# Antibody Fv against a Paraclostridium PIN domain-containing protein

Target, the PIN domain-containing protein: MQNLTFEALNSTDLLVGLKEKYETIIIKGVYCQEIYDLVKSQSTEHDLMGYALDTSILIYAILSLKDIFVSSDRKTEKDIEKKLKLYEVADVSKDNLILKLR

Starting Fv (heavy chain H:, light chain L:, each numbered sequentially): VH: QVQLVQSGGEVKKPGASVKVSCKASGYNSSIRVLSWVRQAPGQGLEWMGWINDVFDGEKYAQKVQGRVSMTIDTHTSTANMELRSLRSDDTAVYYCAKTPTFSLGSDNSSQMVVWGQGTTVTVSS VL: DVVMTQSPLSLPVTLGQPASISCRSSQSLLDKNGNSYLSWFQQRPGQSPRRLIYKGSNRASGVPDRFSGSGSGTDFTLKISRVEAEDVGVYYCMQDIQGSFTFGGGTKVEIK

In silico complex, binder last:
Amino acid sequence: MQNLTFEALNSTDLLVGLKEKYETIIIKGVYCQEIYDLVKSQSTEHDLMGYALDTSILIYAILSLKDIFVSSDRKTEKDIEKKLKLYEVADVSKDNLILKLR
Amino acid sequence: QVQLVQSGGEVKKPGASVKVSCKASGYNSSIRVLSWVRQAPGQGLEWMGWINDVFDGEKYAQKVQGRVSMTIDTHTSTANMELRSLRSDDTAVYYCAKTPTFSLGSDNSSQMVVWGQGTTVTVSS
Amino acid sequence: DVVMTQSPLSLPVTLGQPASISCRSSQSLLDKNGNSYLSWFQQRPGQSPRRLIYKGSNRASGVPDRFSGSGSGTDFTLKISRVEAEDVGVYYCMQDIQGSFTFGGGTKVEIK
Repeated sequence: MQNLTFEALNSTDLLVGLKEKYETIIIKGVYCQEIYDLVKSQSTEHDLMGYALDTSILIYAILSLKDIFVSSDRKTEKDIEKKLKLYEVADVSKDNLILKLR
Repeated sequence: QVQLVQSGGEVKKPGASVKVSCKASGYNSSIRVLSWVRQAPGQGLEWMGWINDVFDGEKYAQKVQGRVSMTIDTHTSTANMELRSLRSDDTAVYYCAKTPTFSLGSDNSSQMVVWGQGTTVTVSS
Repeated sequence: DVVMTQSPLSLPVTLGQPASISCRSSQSLLDKNGNSYLSWFQQRPGQSPRRLIYKGSNRASGVPDRFSGSGSGTDFTLKISRVEAEDVGVYYCMQDIQGSFTFGGGTKVEIK
């Protein structure tokens, strides 16, 4: 079975998409809006004026909202970060965050 | 690998309006954040404004405030800049510029990484 | 608005020799985290600008290592360690610290 496109509605879904290395991961729904809100709250006023999404803040937001990783150790977090970094951001909005495998 | 292709040059009379389009094409051609910059003949670069469709923001340079509008149509990957009440000193090459697709972990706080080819607008009597 | 002043306006250079371009801002471009919001762009004759340096000293992807940026706060320098024929053009600094962006007036680099 080809792992082409996967929709992630929560952090558990996202982890599945990352572990199975789907070519496209679409983060949607309330989860996407939570990531958007956290990125916005962690961004300086300057970062929000005329800039694209800051990828370091985006990774921070994703790792902070992972329900199943609340007690995760440092090695597990670094592994997930490495998997995230295999992707590029194809699109970003409060409704959708689209990641494509490089 | 993303390219920005702008609409063709235009000749306008004072008092008219012009709309310059900028279409992204190629892999991952989404447009969410875009700046417009112009360059009068023999002069330097002048920033006109930006639009940010991610956070619903926009800002225009004071010299054109009130005369300029910027939009993004994400379905067609096309941005438009309209400049109204044209004057002879609006004669310039108009550029669109965007941040390209980036890997997670890349520094994406930079502006104006990919530029269109420019659109010449001439305002003459 | 932040005013950006470049010097020199014209810089004739000899192939293979270093070149240095100065940019000064009317106010600090340093944020609370130590980032300098200053970029350098190159515009070759008849071409669109391209980015060389961002955040004061970071080289953009695909930019040769003979280009380097330095400085902090209000005083910035772009250096070309060994000028090549393809480096002819106009160089601009730009600040983006306050959401209203401002370019310097440009420095024309040409071969003697």

Every structure, gain and loss described here is a computed estimate, not a measurement.

## Heavy-chain loops along target Gly50–Thr55 and Tyr87–Val92

Mutant 1 changed H:serine 30 to leucine, H:arginine 32 to lysine, H:valine 33 to isoleucine and H:asparagine 52 to aspartate. The modelled interface deteriorated sharply, leaving no reliable pose. Originally, H:Ser30 had hydrogen-bonded to target Asp91, H:Arg32 had formed a salt bridge with it, and H:Asn52 had bonded to the target Leu48 backbone. Disturbing these polar pairings together may explain the loss.

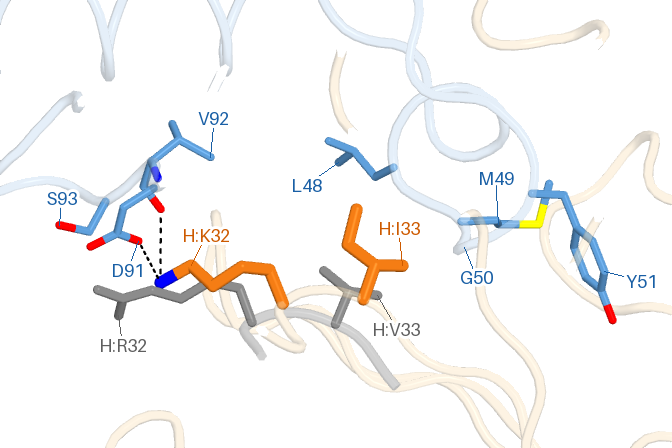
H:arginine 32 to lysine and H:valine 33 to isoleucine, old side chains gray and new orange, with target residues including Tyr51 and Asp91 in blue. These views use one predicted model apiece and draw its polar contacts as dashes; the text counts only contacts that most of the models share.

Mutant 2, H:serine 30 to glutamate with H:phenylalanine 102 to leucine, was inferior to the start by the score. Its placement was uncertain. H:Phe102 had rested against target Ala52, Thr55 and Val89, and a glutamate beside target Asp91 could have introduced repulsion.

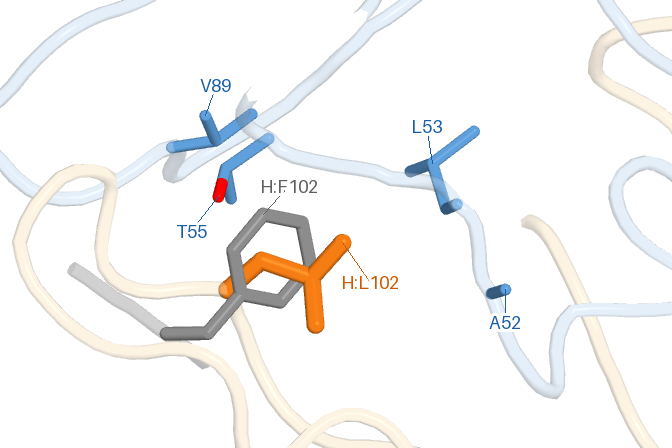
H:phenylalanine 102 to leucine, with target Ala52, Thr55 and Val89.

Mutant 3 combined H:valine 33 to asparagine, H:phenylalanine 102 to leucine, H:serine 109 to asparagine and H:glutamine 111 to histidine. The modelled interface improved greatly, making this the running best. H:Asn33 added a hydrogen bond to the target Gly50 backbone, which a valine side chain cannot make. In CDR-H3, H:Asn109 bonded to target Thr55, H:His111 lay against target Tyr51, and H:Leu102 kept the backbone pairing with target Val89. The added polar contacts probably helped, though no replacement was tested alone.

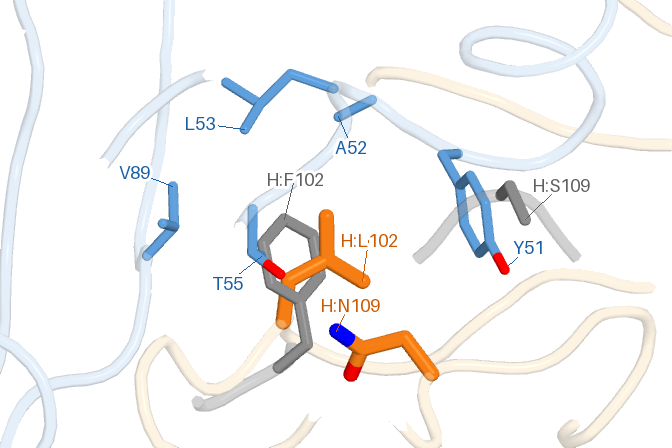
H:phenylalanine 102 to leucine and H:serine 109 to asparagine, with target Ala52, Thr55 and Val89.

With H:asparagine 33 to arginine and H:leucine 104 to alanine, mutant 4 was far inferior by the score. No dependable pose emerged. H:Leu104 had occupied a largely hydrophobic pocket among target Thr55, Ile59, Leu84, Tyr87 and Val89. Alanine would probably underfill it, while arginine may have been too long for the site beside target Gly50.

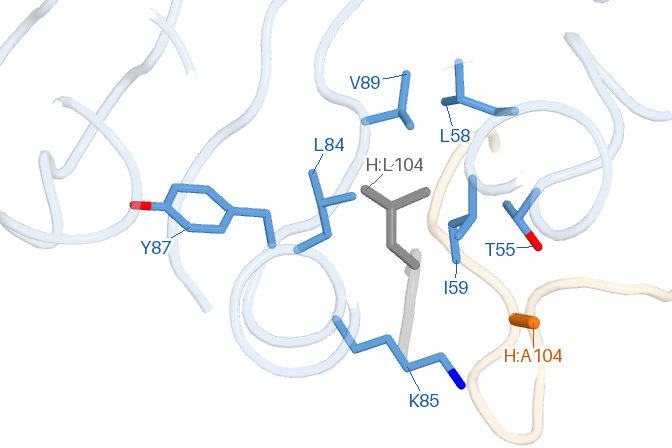
H:leucine 104 to alanine, laid onto the earlier design's pose, with target Ile59, Leu84 and Val89.

Mutant 5 changed H:valine 54 to tryptophan, H:leucine 102 to isoleucine, H:leucine 104 to phenylalanine and H:serine 106 to leucine. The modelled interface deteriorated heavily. Both aromatic rings touched more of the target, but H:Leu106 found no stable partner and H:Asn33 lost its bond to target Gly50. The extra bulk may have shifted the loops.

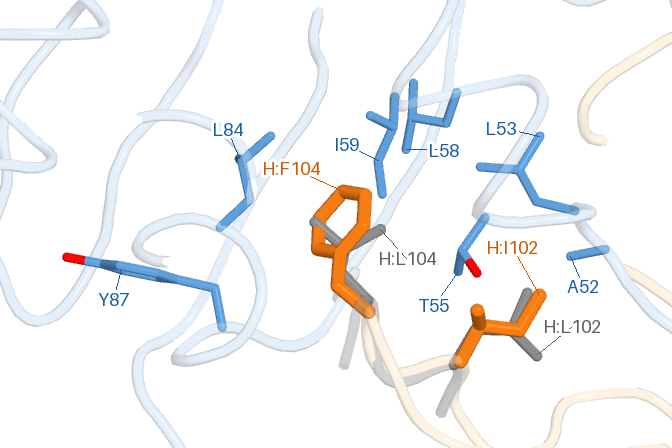
H:leucine 104 to phenylalanine and H:leucine 102 to isoleucine, with target Ala52, Ile59 and Leu84.

## Around target Tyr36 and Glu45–Met49

Mutant 6 paired H:tryptophan 50 to phenylalanine with H:threonine 101 to valine and was far inferior by the score. The smaller ring still met target Met49 but no longer reached Glu45, and H:Val101 gave up threonine's contact with target Glu88. H:Asn33 also lost its bond to target Gly50 and its packing against Tyr51 and Ala52, suggesting a wider loosening.

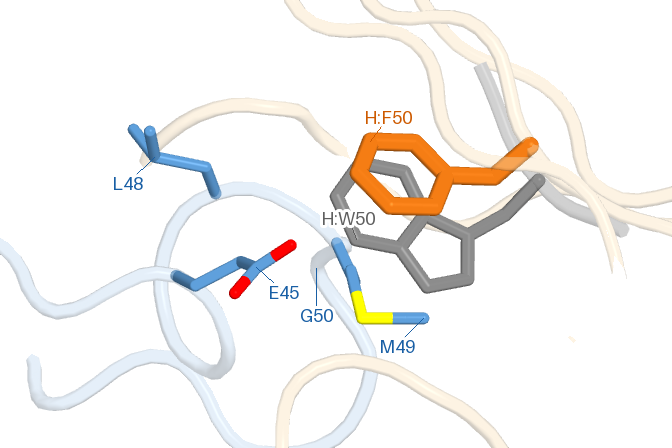
H:tryptophan 50 to phenylalanine, with target Glu45 and Met49.

In mutant 7, L:isoleucine 97 to tryptophan and L:serine 100 to threonine improved the modelled interface, and both entered the running best. Before and after, these CDR-L3 positions only grazed target His46 and Met49, respectively, so the contacts did not explain the gain.

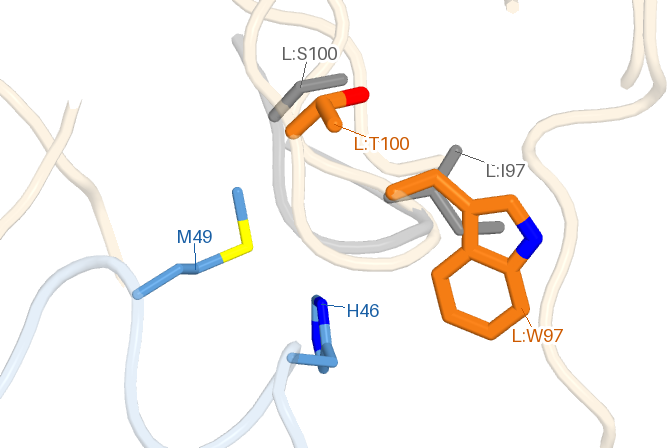
L:isoleucine 97 to tryptophan and L:serine 100 to threonine, with target His46 and Met49.

Mutant 8, H:valine 54 to leucine with L:phenylalanine 101 to tyrosine, was inferior to mutant 7 by the score. H:Leu54 additionally reached target Leu53 and Ser93, and L:Tyr101 bonded to the target Met49 backbone. Meanwhile, H:Asn33 switched its bond from target Gly50 to Leu48, and H:Leu102 lost its packing against target Ala52. These mixed changes offered no clear cause.

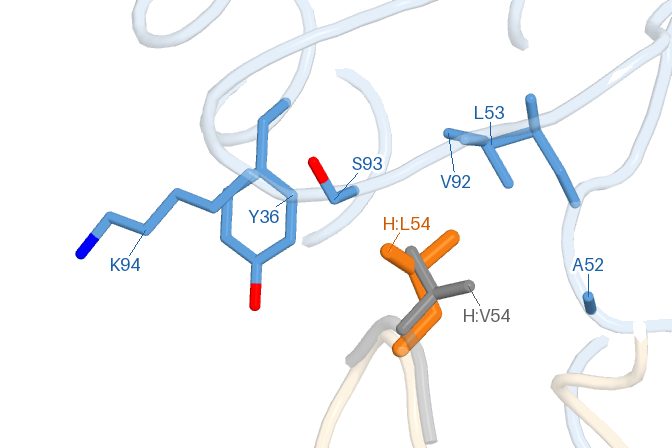
H:valine 54 to leucine, with target Tyr36, Leu53, Val92 and Ser93.

Mutant 9 carried H:tyrosine 27 to asparagine, H:tryptophan 50 to arginine, H:serine 103 to methionine and L:tyrosine 37 to leucine. The modelled interface deteriorated severely, and the Fv could not be placed reliably. H:Tyr27 and H:Ser103 had bonded to target Glu88 and Thr55, respectively, while H:Trp50 had covered target Glu45, Leu48 and Met49, and L:Tyr37 target His46. Several separate footholds were probably weakened at once.

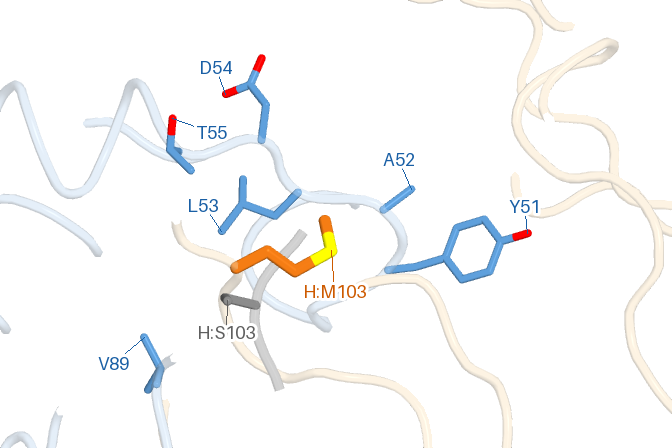
H:serine 103 to methionine, with target Leu53, Thr55 and Val89.

H:valine 54 to leucine and H:proline 100 to aspartate made mutant 10 far inferior by the score. H:Leu54 kept valine's partners, and neither H:Pro100 nor H:Asp100 steadily touched the target. Their contacts explained little, although proline's rigid ring may have helped shape CDR-H3.

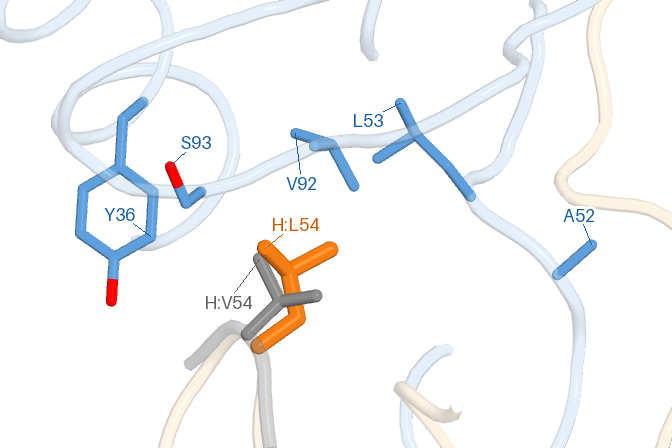
H:valine 54 to leucine, with target Tyr36 and Val92.

## CDR-H3, CDR-L3 and their neighbours

Mutant 11 changed H:serine 35 to alanine, H:serine 103 to arginine, L:aspartate 96 to phenylalanine and L:threonine 100 to serine. The modelled interface deteriorated greatly. Where H:Ser103 had bonded to target Thr55 and sat against Leu53 and Val89, H:Arg103 approached target Arg102. Repulsion between these positive charges plausibly contributed, despite new packing of L:Phe96 against target His46.

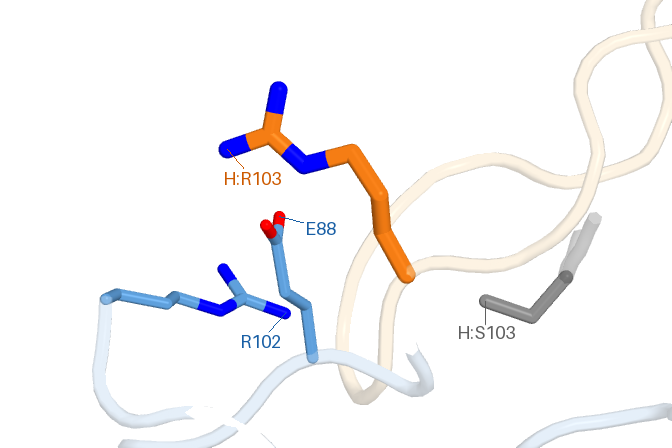
H:serine 103 to arginine, with the old binder laid onto the new pose, beside target Glu88 and Arg102.

Mutant 12 brought together H:serine 30 to lysine, H:leucine 102 to aspartate, H:serine 110 to histidine and L:phenylalanine 101 to isoleucine. By the score it was far inferior. H:Lys30 gained a salt bridge to target Asp91, and L:Ile101 still met target Met49. However, H:Asp102 lost leucine's backbone bonds and its packing against target Ala52, Val89 and Asp91, and H:His110 lost the bond to target Tyr51. A carboxylate probably suited leucine's hydrophobic and acidic surroundings poorly.

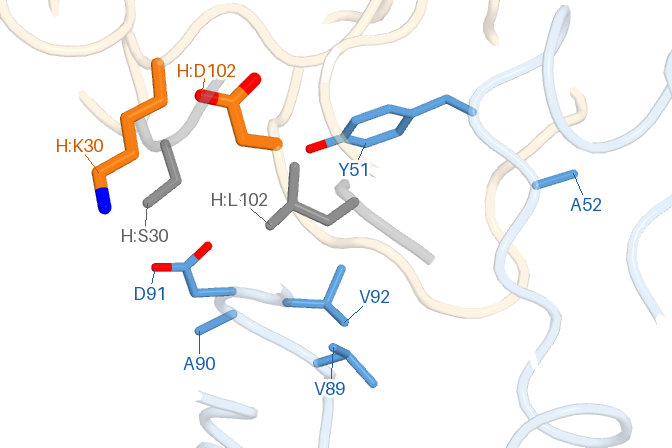
H:leucine 102 to aspartate and H:serine 30 to lysine, with target Ala52, Val89 and Asp91.

Mutant 13, H:threonine 99 to glycine with L:phenylalanine 101 to tyrosine, was superior by the score and became the running best. H:Thr99 had bonded to target Gly50 and touched Tyr51. With glycine there, H:Asn33 traded its own Gly50 bond for bonds to the backbone of target Leu48, Met49 and Tyr51, and L:Tyr101 bonded to the Met49 backbone too. Because the same tyrosine had appeared in the inferior mutant 8, room freed by glycine may have mattered, or that mutant's H:Leu54 may have masked a benefit.

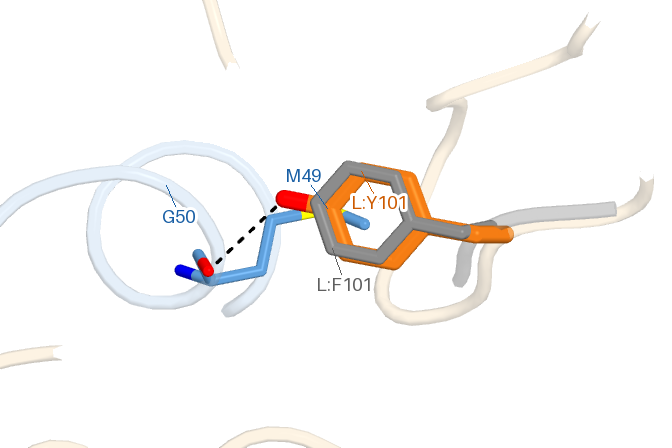
L:phenylalanine 101 to tyrosine, with target Met49 and Gly50.

After H:leucine 104 to methionine and L:threonine 100 to isoleucine in mutant 14, the modelled interface deteriorated sharply. The pose became uncertain. L:Thr100 had only brushed target Met49, whereas H:Leu104 had filled its pocket, reaching target Leu58 and Leu99 as well. Flexible methionine may have fitted less snugly than branched leucine.

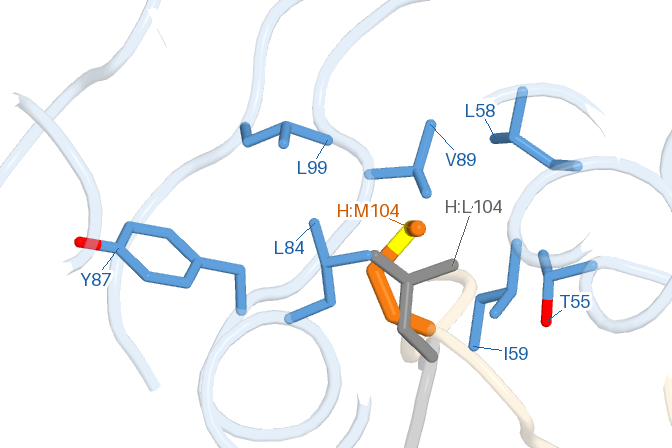
H:leucine 104 to methionine, with target Leu58, Ile59, Leu84 and Leu99.

Mutant 15 joined H:asparagine 52 to glycine with H:leucine 104 to phenylalanine and was far inferior by the score, with no trustworthy pose. H:Asn52 had bonded to the backbone of target Leu48, Tyr51 and Ala52. Glycine removed that amide, and the rigid phenyl ring may have crowded the pocket.

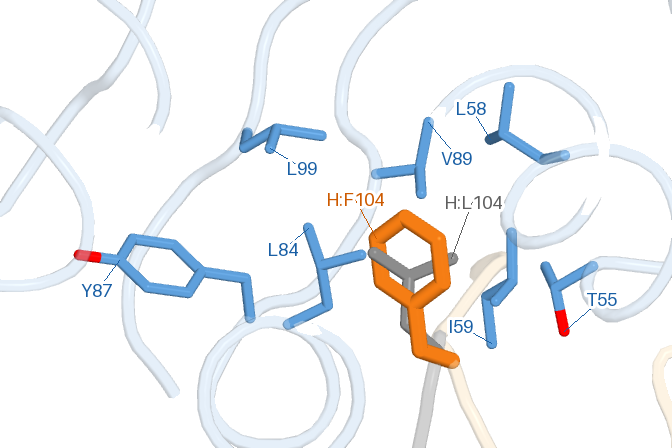
H:leucine 104 to phenylalanine, with target Ile59, Leu84, Tyr87 and Val89.

Mutant 16 changed H:asparagine 109 to aspartate and L:threonine 100 to isoleucine, and the modelled interface deteriorated greatly. H:Asp109 gained a backbone bond to target Tyr51 and L:Ile100 stayed peripheral, but H:Asn33 fell back from its wider network to target Gly50. H:Asn109 had skimmed target Asp54, so the new negative charge may have been unfavorable, though the isoleucine shared with mutant 14 could also have been responsible.

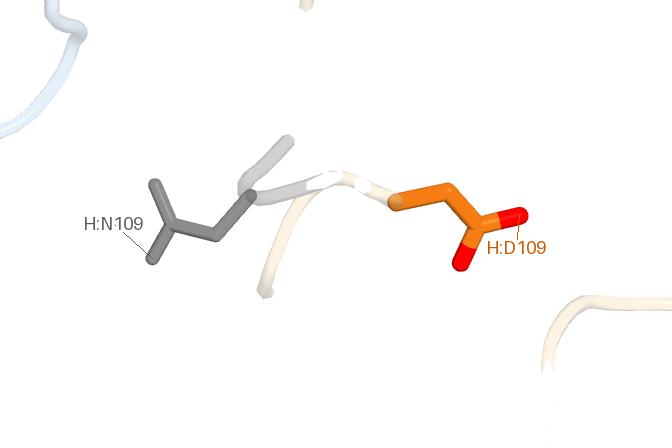
H:asparagine 109 to aspartate, with the old binder laid onto the new pose and no target residue near enough to draw.

## The whole interface

Mutant 13 was the overall best, far superior to the start by the score, with a confidently predicted interface. It carried H:Asn33, H:Gly99, H:Leu102, H:Asn109, H:His111, L:Trp97, L:Thr100 and L:Tyr101.

Its sequence: VH: QVQLVQSGGEVKKPGASVKVSCKASGYNSSIRNLSWVRQAPGQGLEWMGWINDVFDGEKYAQKVQGRVSMTIDTHTSTANMELRSLRSDDTAVYYCAKGPTLSLGSDNNSHMVVWGQGTTVTVSS VL: DVVMTQSPLSLPVTLGQPASISCRSSQSLLDKNGNSYLSWFQQRPGQSPRRLIYKGSNRASGVPDRFSGSGSGTDFTLKISRVEAEDVGVYYCMQDWQGTYTFGGGTKVEIK

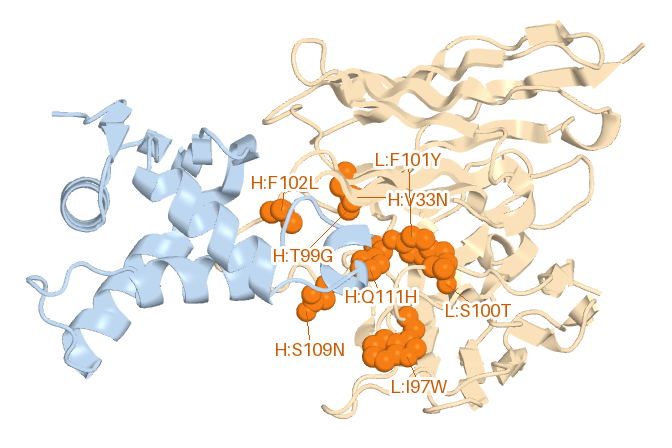
The final complex, with the target pale blue, the binder pale orange and side chains differing from the start as orange spheres.

The predictions favored compact polar side chains against the backbone of target Leu48–Ala52, supplied by H:Asn33 and H:Asn52 and flanked by the rings of H:Trp50, H:His111 and L:Tyr101. They favored aliphatic residues in CDR-H3, with H:Leu104 in the hydrophobic pocket and the backbones of H:Leu102 and H:Leu104 paired with target Val89 and Tyr87. H:Val54 and H:Phe55 covered target Tyr36, while H:Arg32 and H:Lys59 offered positive charges to target Asp91 and Glu45.

The disfavored mutants replaced H:Leu104 or H:Trp50, enlarged H:Val54, removed the amide of H:Asn33 or H:Asn52, or put charges into CDR-H3. Each such replacement came with others, so these remain inferences, and extra contacts alone did not ensure a better modelled interface.